The target was a bacterial cell wall hydrolase. Its binding site was formed mostly by loops, with some helical segments, and was rich in tyrosines and positively charged side chains.

Target sequence: MKVVLILDEFLKIPYNAKRYPRKKRVIDVFKGANCQLFVYEFLRCNGYDIPFDYRSSGLWEDQKFTKRVKSLKPFDILFFNKTSNSYGAHLGIYIGSDKVIHLSRVAGYAAVWGMEEFKKYDRYKYFLGAKRLKQKKV

Starting minibinder, 81 residues: NAVQMLQQFAQMSQQQLEQLFASMSDKQLDKMADIVNGLDPDGDIEDEELAKMIEDPGIQQLIMLAQRILRDLQRARDAAR

Modelled complex:
Amino acid sequence: MKVVLILDEFLKIPYNAKRYPRKKRVIDVFKGANCQLFVYEFLRCNGYDIPFDYRSSGLWEDQKFTKRVKSLKPFDILFFNKTSNSYGAHLGIYIGSDKVIHLSRVAGYAAVWGMEEFKKYDRYKYFLGAKRLKQKKV
Amino acid sequence: NAVQMLQQFAQMSQQQLEQLFASMSDKQLDKMADIVNGLDPDGDIEDEELAKMIEDPGIQQLIMLAQRILRDLQRARDAAR
Repeated sequence: MKVVLILDEFLKIPYNAKRYPRKKRVIDVFKGANCQLFVYEFLRCNGYDIPFDYRSSGLWEDQKFTKRVKSLKPFDILFFNKTSNSYGAHLGIYIGSDKVIHLSRVAGYAAVWGMEEFKKYDRYKYFLGAKRLKQKKV
Repeated sequence: NAVQMLQQFAQMSQQQLEQLFASMSDKQLDKMADIVNGLDPDGDIEDEELAKMIEDPGIQQLIMLAQRILRDLQRARDAAR
């Protein structure tokens, strides 16, 4: 399970707001995803068990499967929004070296951005923080 | 109409929303969850009134409350199976 090979295919996934986390797992993420579905499927492809379908505010408030962290590590889930509110917050995955993989309507396809790129957009200007899965990567 | 739905929910207490959603069939509950979860600022919301409405902090809190209730009911239903 190599991140580089999966990452290349993930960069071809188009944004689709209608394909979001739901109780029944979306099997073919490569036909499109929103930011949250992309994050969950990226984590699953990297060996994490994702037993939830939270939207962004639910994930931000979750204390069962995730914890808030102040120091970033690879696979941390990062939250960006127009305000400091967690409603509809945009999600990405920290991949080290100040870089984030995410799937956004702005980019249209999955992309790797530096952390400072998010500040260029009013929609992403607030970095709410990071959440870490309590489970260890298998 | 999603605008009218949110306006109706805004006039209800949390207990009233819980009772409304709890009275739904499994299919109705899943359909309602899809509608509420589809209210996403990153989405292509064609209704300009709805798009403006979901920018209101009070409406955002209402949507978050509805999402939590629907999720809890769906989980309780599935755990009973």

The starting design met this site with helix 3, the loop that follows it, and helix 5. Binder aspartates paired with target R22, K23, R55, R105 and R123, while helix 5 lay against target Y54, S57 and Y87. All structures and effects on binding were computed, not measured. Each variant was made from the working design, the best up to that point, and compared with it.

## Variant 1: E55R

Binder E55, in helix 4, only grazed target K82. Reversing its charge left computed binding about the same. The arginine found no lasting partner, which suggested a peripheral position, and the starting design was retained.

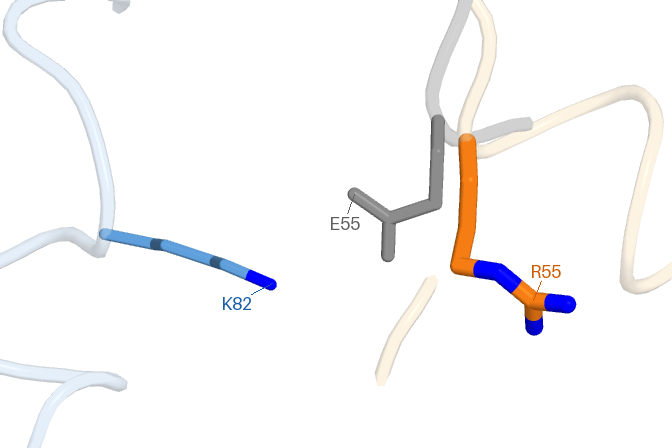
E55R beside target K82, with the old side chain in gray, the new one in orange and target residues in blue. In every panel, a dashed line is a polar contact in that particular model; the text follows the consensus of the predictions, so the two can differ.

## Variant 2: D34T, Q60E, R71D

Binder D34, in helix 3, formed a salt bridge with target R22 and a backbone hydrogen bond to target Y20. In helix 5, Q60 and R71 rested on target Y87 and Y54, respectively. With all three replaced, computed binding went down sharply. No reliable complex was modelled, so the cause was unclear, although two new carboxylates may have been poor neighbours for aromatic rings.

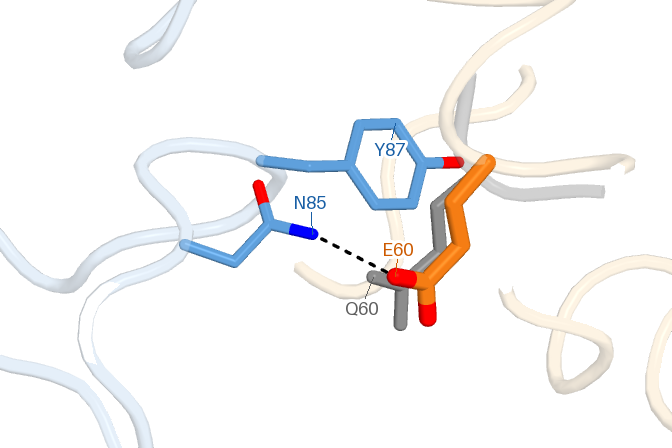
Q60E with target N85 and Y87.

## Variant 3: D42W

Binder loop residue D42 formed a salt bridge with target R123. Tryptophan here gave a comparable predicted binder and was not kept. It lay against target K82, G88 and R123 and hydrogen-bonded to the G88 backbone, while its own backbone bonded to target R105. The broader contact may have just offset the lost charge pair.

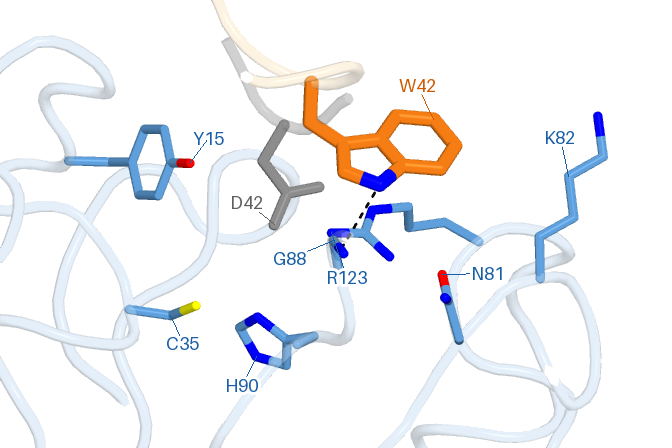
D42W among target residues including K82, G88 and R123.

## Variant 4: D40S, Q67L, D78W

Binder D40, in the loop, paired with target R55. In helix 5, Q67 brushed target R55 and S57, and D78 paired with target K23. The triple variant was a far poorer predicted binder and could not be placed on the target with confidence. Removing two salt bridges was a plausible cause, but no mutation could be singled out.

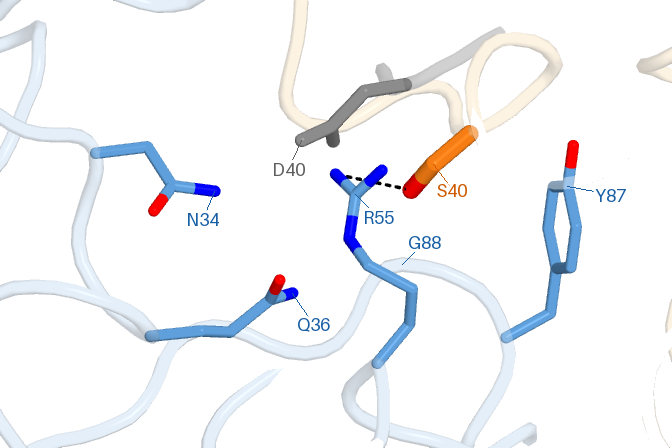
D40S with target N34, Q36, R55, Y87 and G88.

## Variant 5: D34W, E55K, R71L

These mutations replaced binder D34, which engaged target Y20 and R22, binder E55, near target K82, and binder R71, on target Y54. Computed binding went down steeply, and the binding mode became uncertain. Variant 2 had also altered binder positions 34 and 71, hinting that at least one was sensitive to substitution.

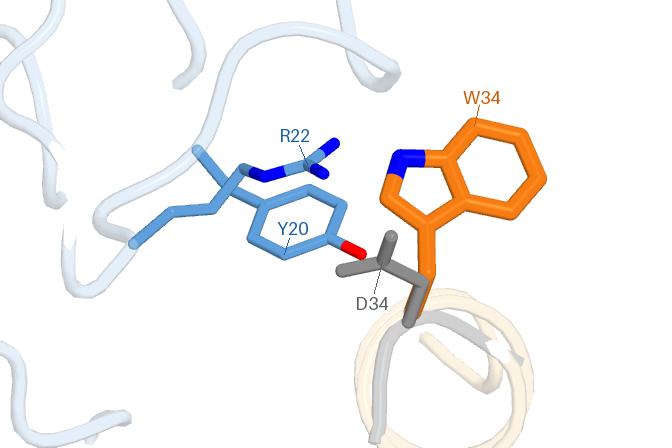
D34W near target Y20 and R22, with the variant laid onto the earlier design's pose.

## Variant 6: D34G

Glycine removed the binder side chain that paired with target R22, at a position that also bonded to target Y20. Computed binding was essentially unchanged, and the mutation was set aside. Both contacts disappeared, while binder Q60 gained a hydrogen bond to target N85. Losing the aspartate was therefore probably not enough to explain variants 2 and 5.

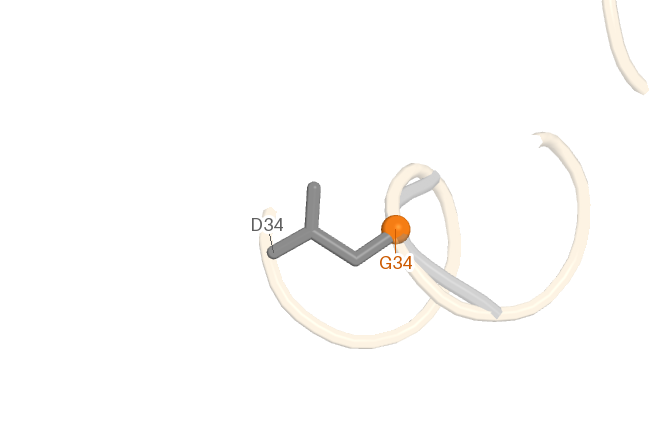
D34G, with the old binder laid onto the new pose and no target residue close enough to be drawn.

## Variant 7: E55M

Binder E55, at the fringe of target K82, was exchanged for a nonpolar side chain. The result was neither a better nor a poorer predicted binder, so the starting design stayed. Methionine made no stable contact. Elsewhere, binder D42 and Q60 gained hydrogen bonds to target Y15 and N85, respectively, and binder D44 traded its salt bridge with target R105 for contact with target K18. Position 55 again appeared to matter little.

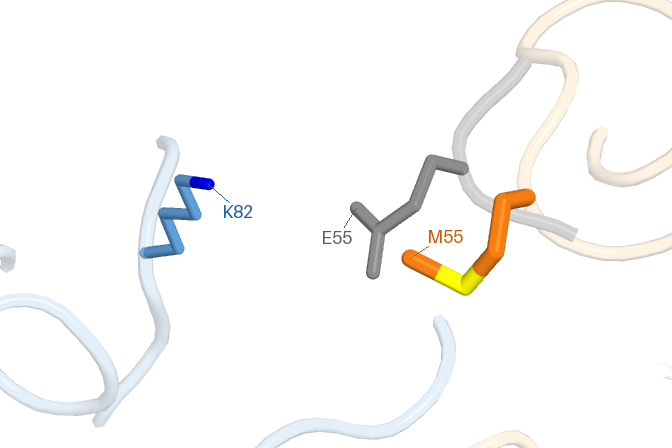
E55M beside target K82.

## Variant 8: G43D

Binder loop residue G43 made only marginal contact with target A17. With aspartate in its place, computed binding went up, and G43D entered the working design. The new side chain hydrogen-bonded to target Y15 and fitted against both Y15 and A17, while binder R68 came into contact with target E61. Aspartate probably supplied an acceptor that glycine lacked, with a charge suited to the basic site.

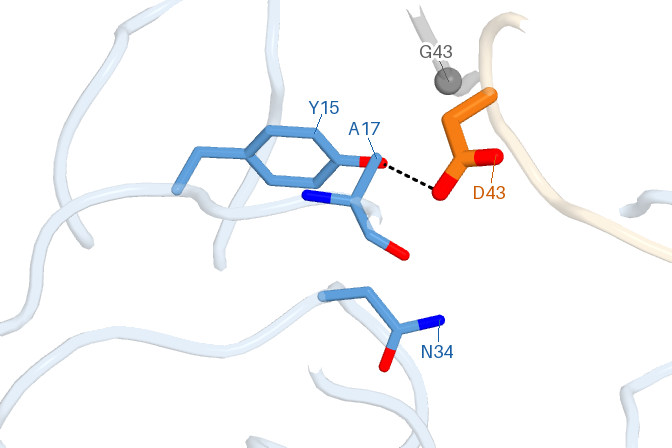
G43D with target Y15, A17 and N34.

## Variant 9: D42W

In the new working design, binder D42 hydrogen-bonded to target Y15, N34 and the C35 backbone, and through its own backbone to target R123. Tryptophan again left computed binding level and was not adopted. It touched target K82, G88 and R123 and made hydrogen bonds to target N81 and, by its backbone, R105. Binder R75 gained contact with target Y54, and binder D40 lost its packing against target R55. One set of contacts seemed to substitute for another.

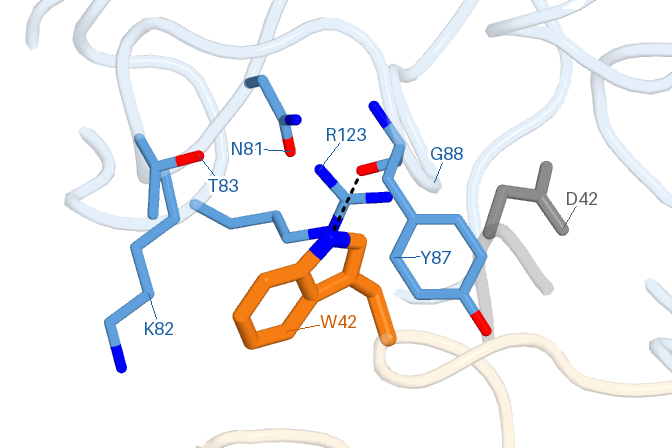
D42W near target N81, K82, G88 and R123, with the old binder laid onto the new pose.

## Variant 10: D34E, M64L, R71Q

Binder D34 now only skimmed target Y20 and R22. In helix 5, M64 sat against target S57 and Y87, and R71 lay on target Y54 while pairing with target E61. Together the three mutations made a much poorer predicted binder, with no dependable docked structure. Glutamine could not keep the salt bridge, and branched leucine may have fitted less well than flexible methionine, but these effects were not separated.

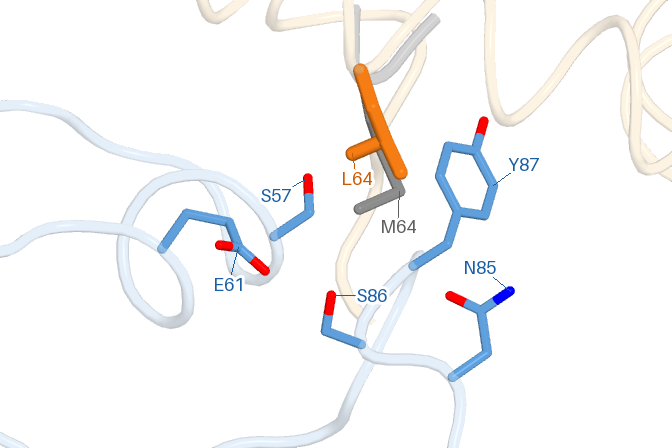
M64L among target residues including S57 and Y87.

## Variant 11: D40N, D44Q, Q60G

In the binder loop, D40 contacted target R55, Y87 and the G88 backbone, and D44 lightly touched target R105. Binder Q60 bonded to target N85 and rested on target Y87. Computed binding went far down, and no trustworthy arrangement emerged. Neutralizing two loop charges could have contributed, as could placing glycine in helix 5.

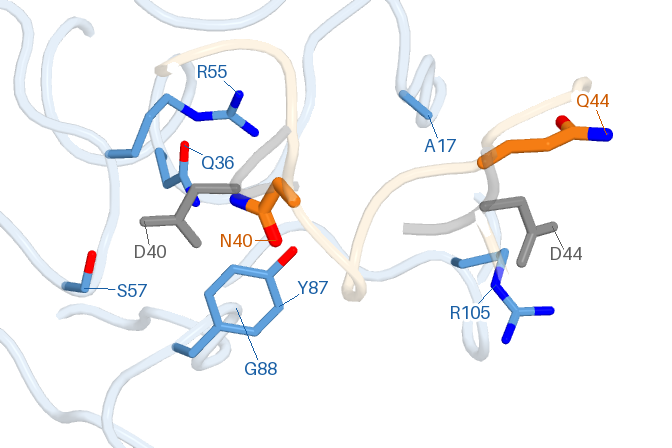
D40N and D44Q near target R55, Y87, G88 and R105, with the variant laid onto the earlier design's pose.

## Variant 12: L39I

Binder L39, at the start of the loop, hydrogen-bonded through its backbone to target Y87. The isoleucine variant was a better predicted binder and became the working design. That bond persisted, binder D43 gained a backbone hydrogen bond to target R105, and binder R68 lost its packing against target E61. Since position 39 gained no contact itself, the β-branched side chain may have acted by shaping the loop.

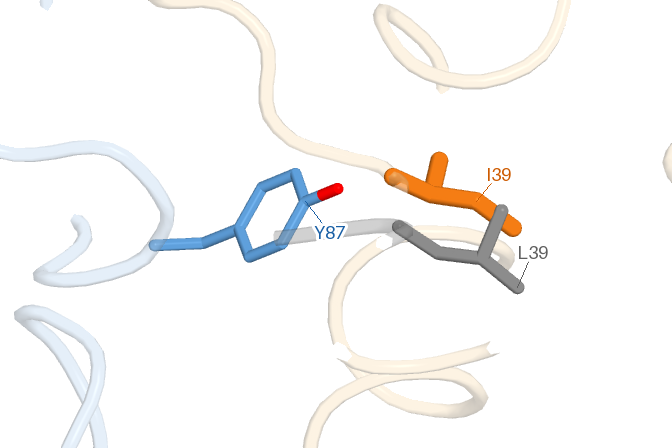
L39I beside target Y87.

## Variant 13: I45N

Binder I45, further along the loop, had no persistent contact with the target. Changing it to asparagine made no appreciable difference to computed binding, and isoleucine was kept. The new residue was equally unengaged. Binder D43 lost a salt bridge with target R55, and the contacts did not explain why this cost so little.

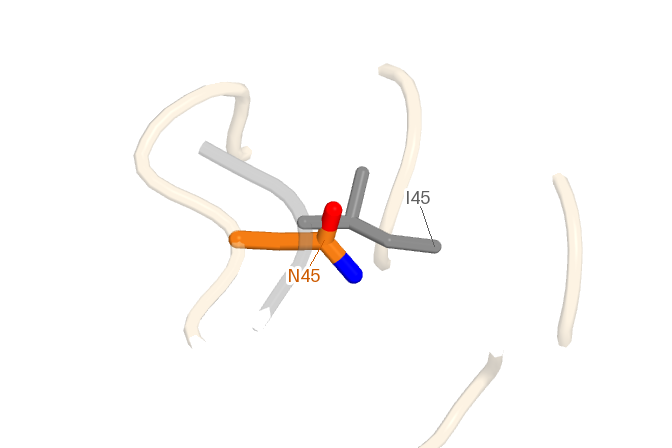
I45N, with no target residue near enough to be drawn.

## Variant 14: G38K, I39P, Q60M

Binder G38, at the end of helix 3, scarcely reached target Y20 and R55. Binder I39 held the backbone bond to target Y87, and binder Q60 contacted target N85 and Y87. Computed binding went up, and all three mutations were carried forward.

Binder K38 lay against target Y20 and made a backbone hydrogen bond to target R55. Proline preserved the bond to target Y87, and methionine packed against that ring without bonding to target N85. Binder D30 replaced D78 as the partner of target K23, and binder R77 no longer sat near that like charge. Binder D42 engaged target H90 and gave up a backbone bond to target Y15. A stiffer loop and added nonpolar contact may both have helped, but this variant could not apportion the gain.

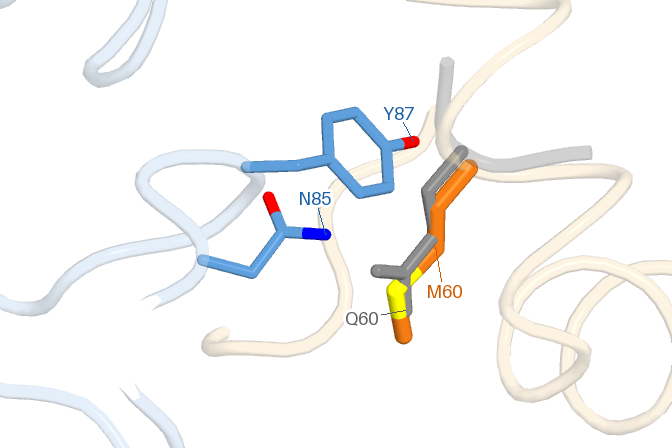
Q60M with target N85 and Y87.

## Variant 15: D40S

Binder D40 hydrogen-bonded to target Q36 and both packed and formed a salt bridge with target R55. Serine gave a poorer predicted binder and was rejected. It made only glancing contact with target R55, Y87 and G88, although binder E55 gained a salt bridge with target R123. The short, neutral side chain probably lacked the reach and charge that this position needed.

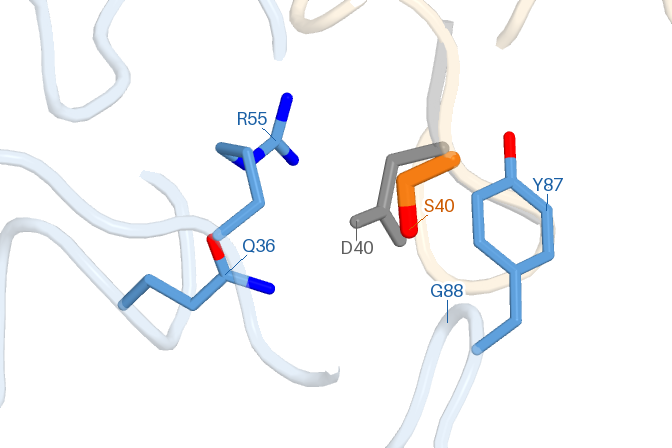
D40S with target Q36, R55, Y87 and G88.

## Variant 16: P39I

Binder P39, whose backbone bonded to target Y87, was returned to isoleucine with K38 and M60 left in place. Computed binding went down by a wide margin, so proline stayed. The bond to target Y87 survived, but binder D30 lost its salt bridge with target K23, K38 its bond to target R55, and D43 its packing against target N34. New contacts from binder D42 and M60 did not compensate. Proline thus mattered in this background, probably by holding its neighbours in position.

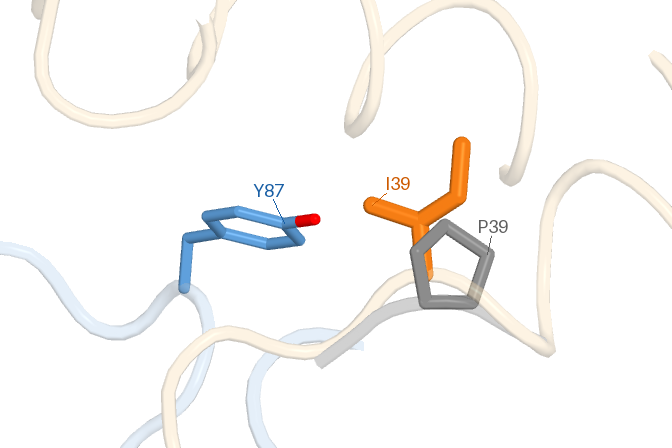
P39I beside target Y87.

## Variant 17: D30N, K38R, D42T

In binder helix 3, D30 paired with target K23, and K38 engaged target Y20 and R55. Binder D42 bonded to target H90. This combination was a far poorer predicted binder and was discarded. Asparagine hardly reached target K23, arginine sat close to the like charge of target R22, and threonine shifted to target G88, A89 and R123. Binder D43, D44 and E46 lost contacts with target N34, Y15 and K18, respectively. A worse charge match and a displaced loop were likely contributors, though no mutation was isolated.

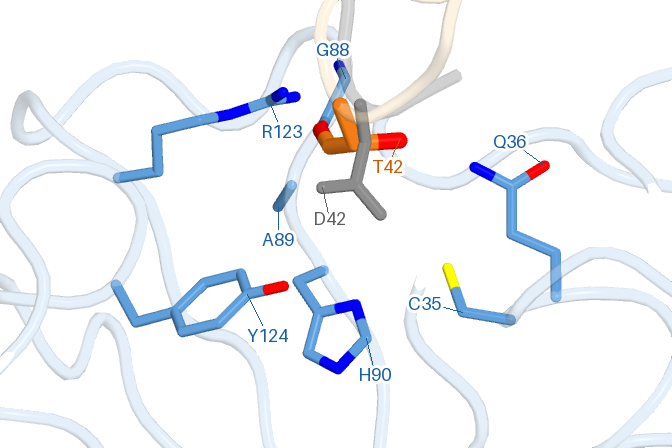
D42T among target residues including G88, A89, H90 and R123.

## Final design

The best design was variant 14, which differed from the start by G38K, L39P, G43D and Q60M and was a far better predicted binder than the starting design.

Final sequence: NAVQMLQQFAQMSQQQLEQLFASMSDKQLDKMADIVNKPDPDDDIEDEELAKMIEDPGIMQLIMLAQRILRDLQRARDAAR

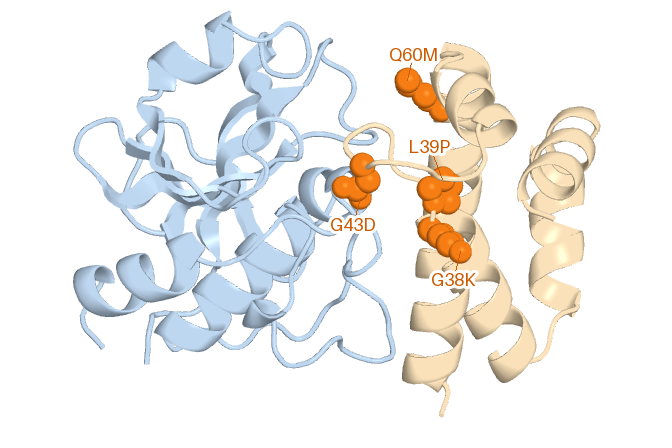
The whole final complex, with the target in pale blue, the binder in pale orange and side chains that differ from the start as orange spheres.

The predictions favored an acidic, conformationally restrained loop at the center of a confidently modelled interface. Aspartate was preferred at binder position 40, facing target Q36 and R55, and at 43, reaching target Y15, N34 and R55. Proline was preferred at 39, at least alongside K38 and M60. Binder D30, D44 and E46 extended the charge pairing to target K23, R105 and K18, though none was tested alone.

Around this loop, the favored model covered the target's tyrosines with nonpolar or long side chains: binder P41, M60, I63 and M64 on target Y87, binder K38 on target Y20, and binder R71 on target Y54. Binder R68 and R71 also paired with target E61. The single mutations tried at binder positions 34, 42, 45 and 55 were tolerated but brought no predicted gain.

The predictions argued against shortening binder D40 to serine or returning P39 to isoleucine. Less specifically, because the mutations came in groups, they disfavored removing several acidic residues at once, replacing binder R71, or bringing an arginine close to target R22.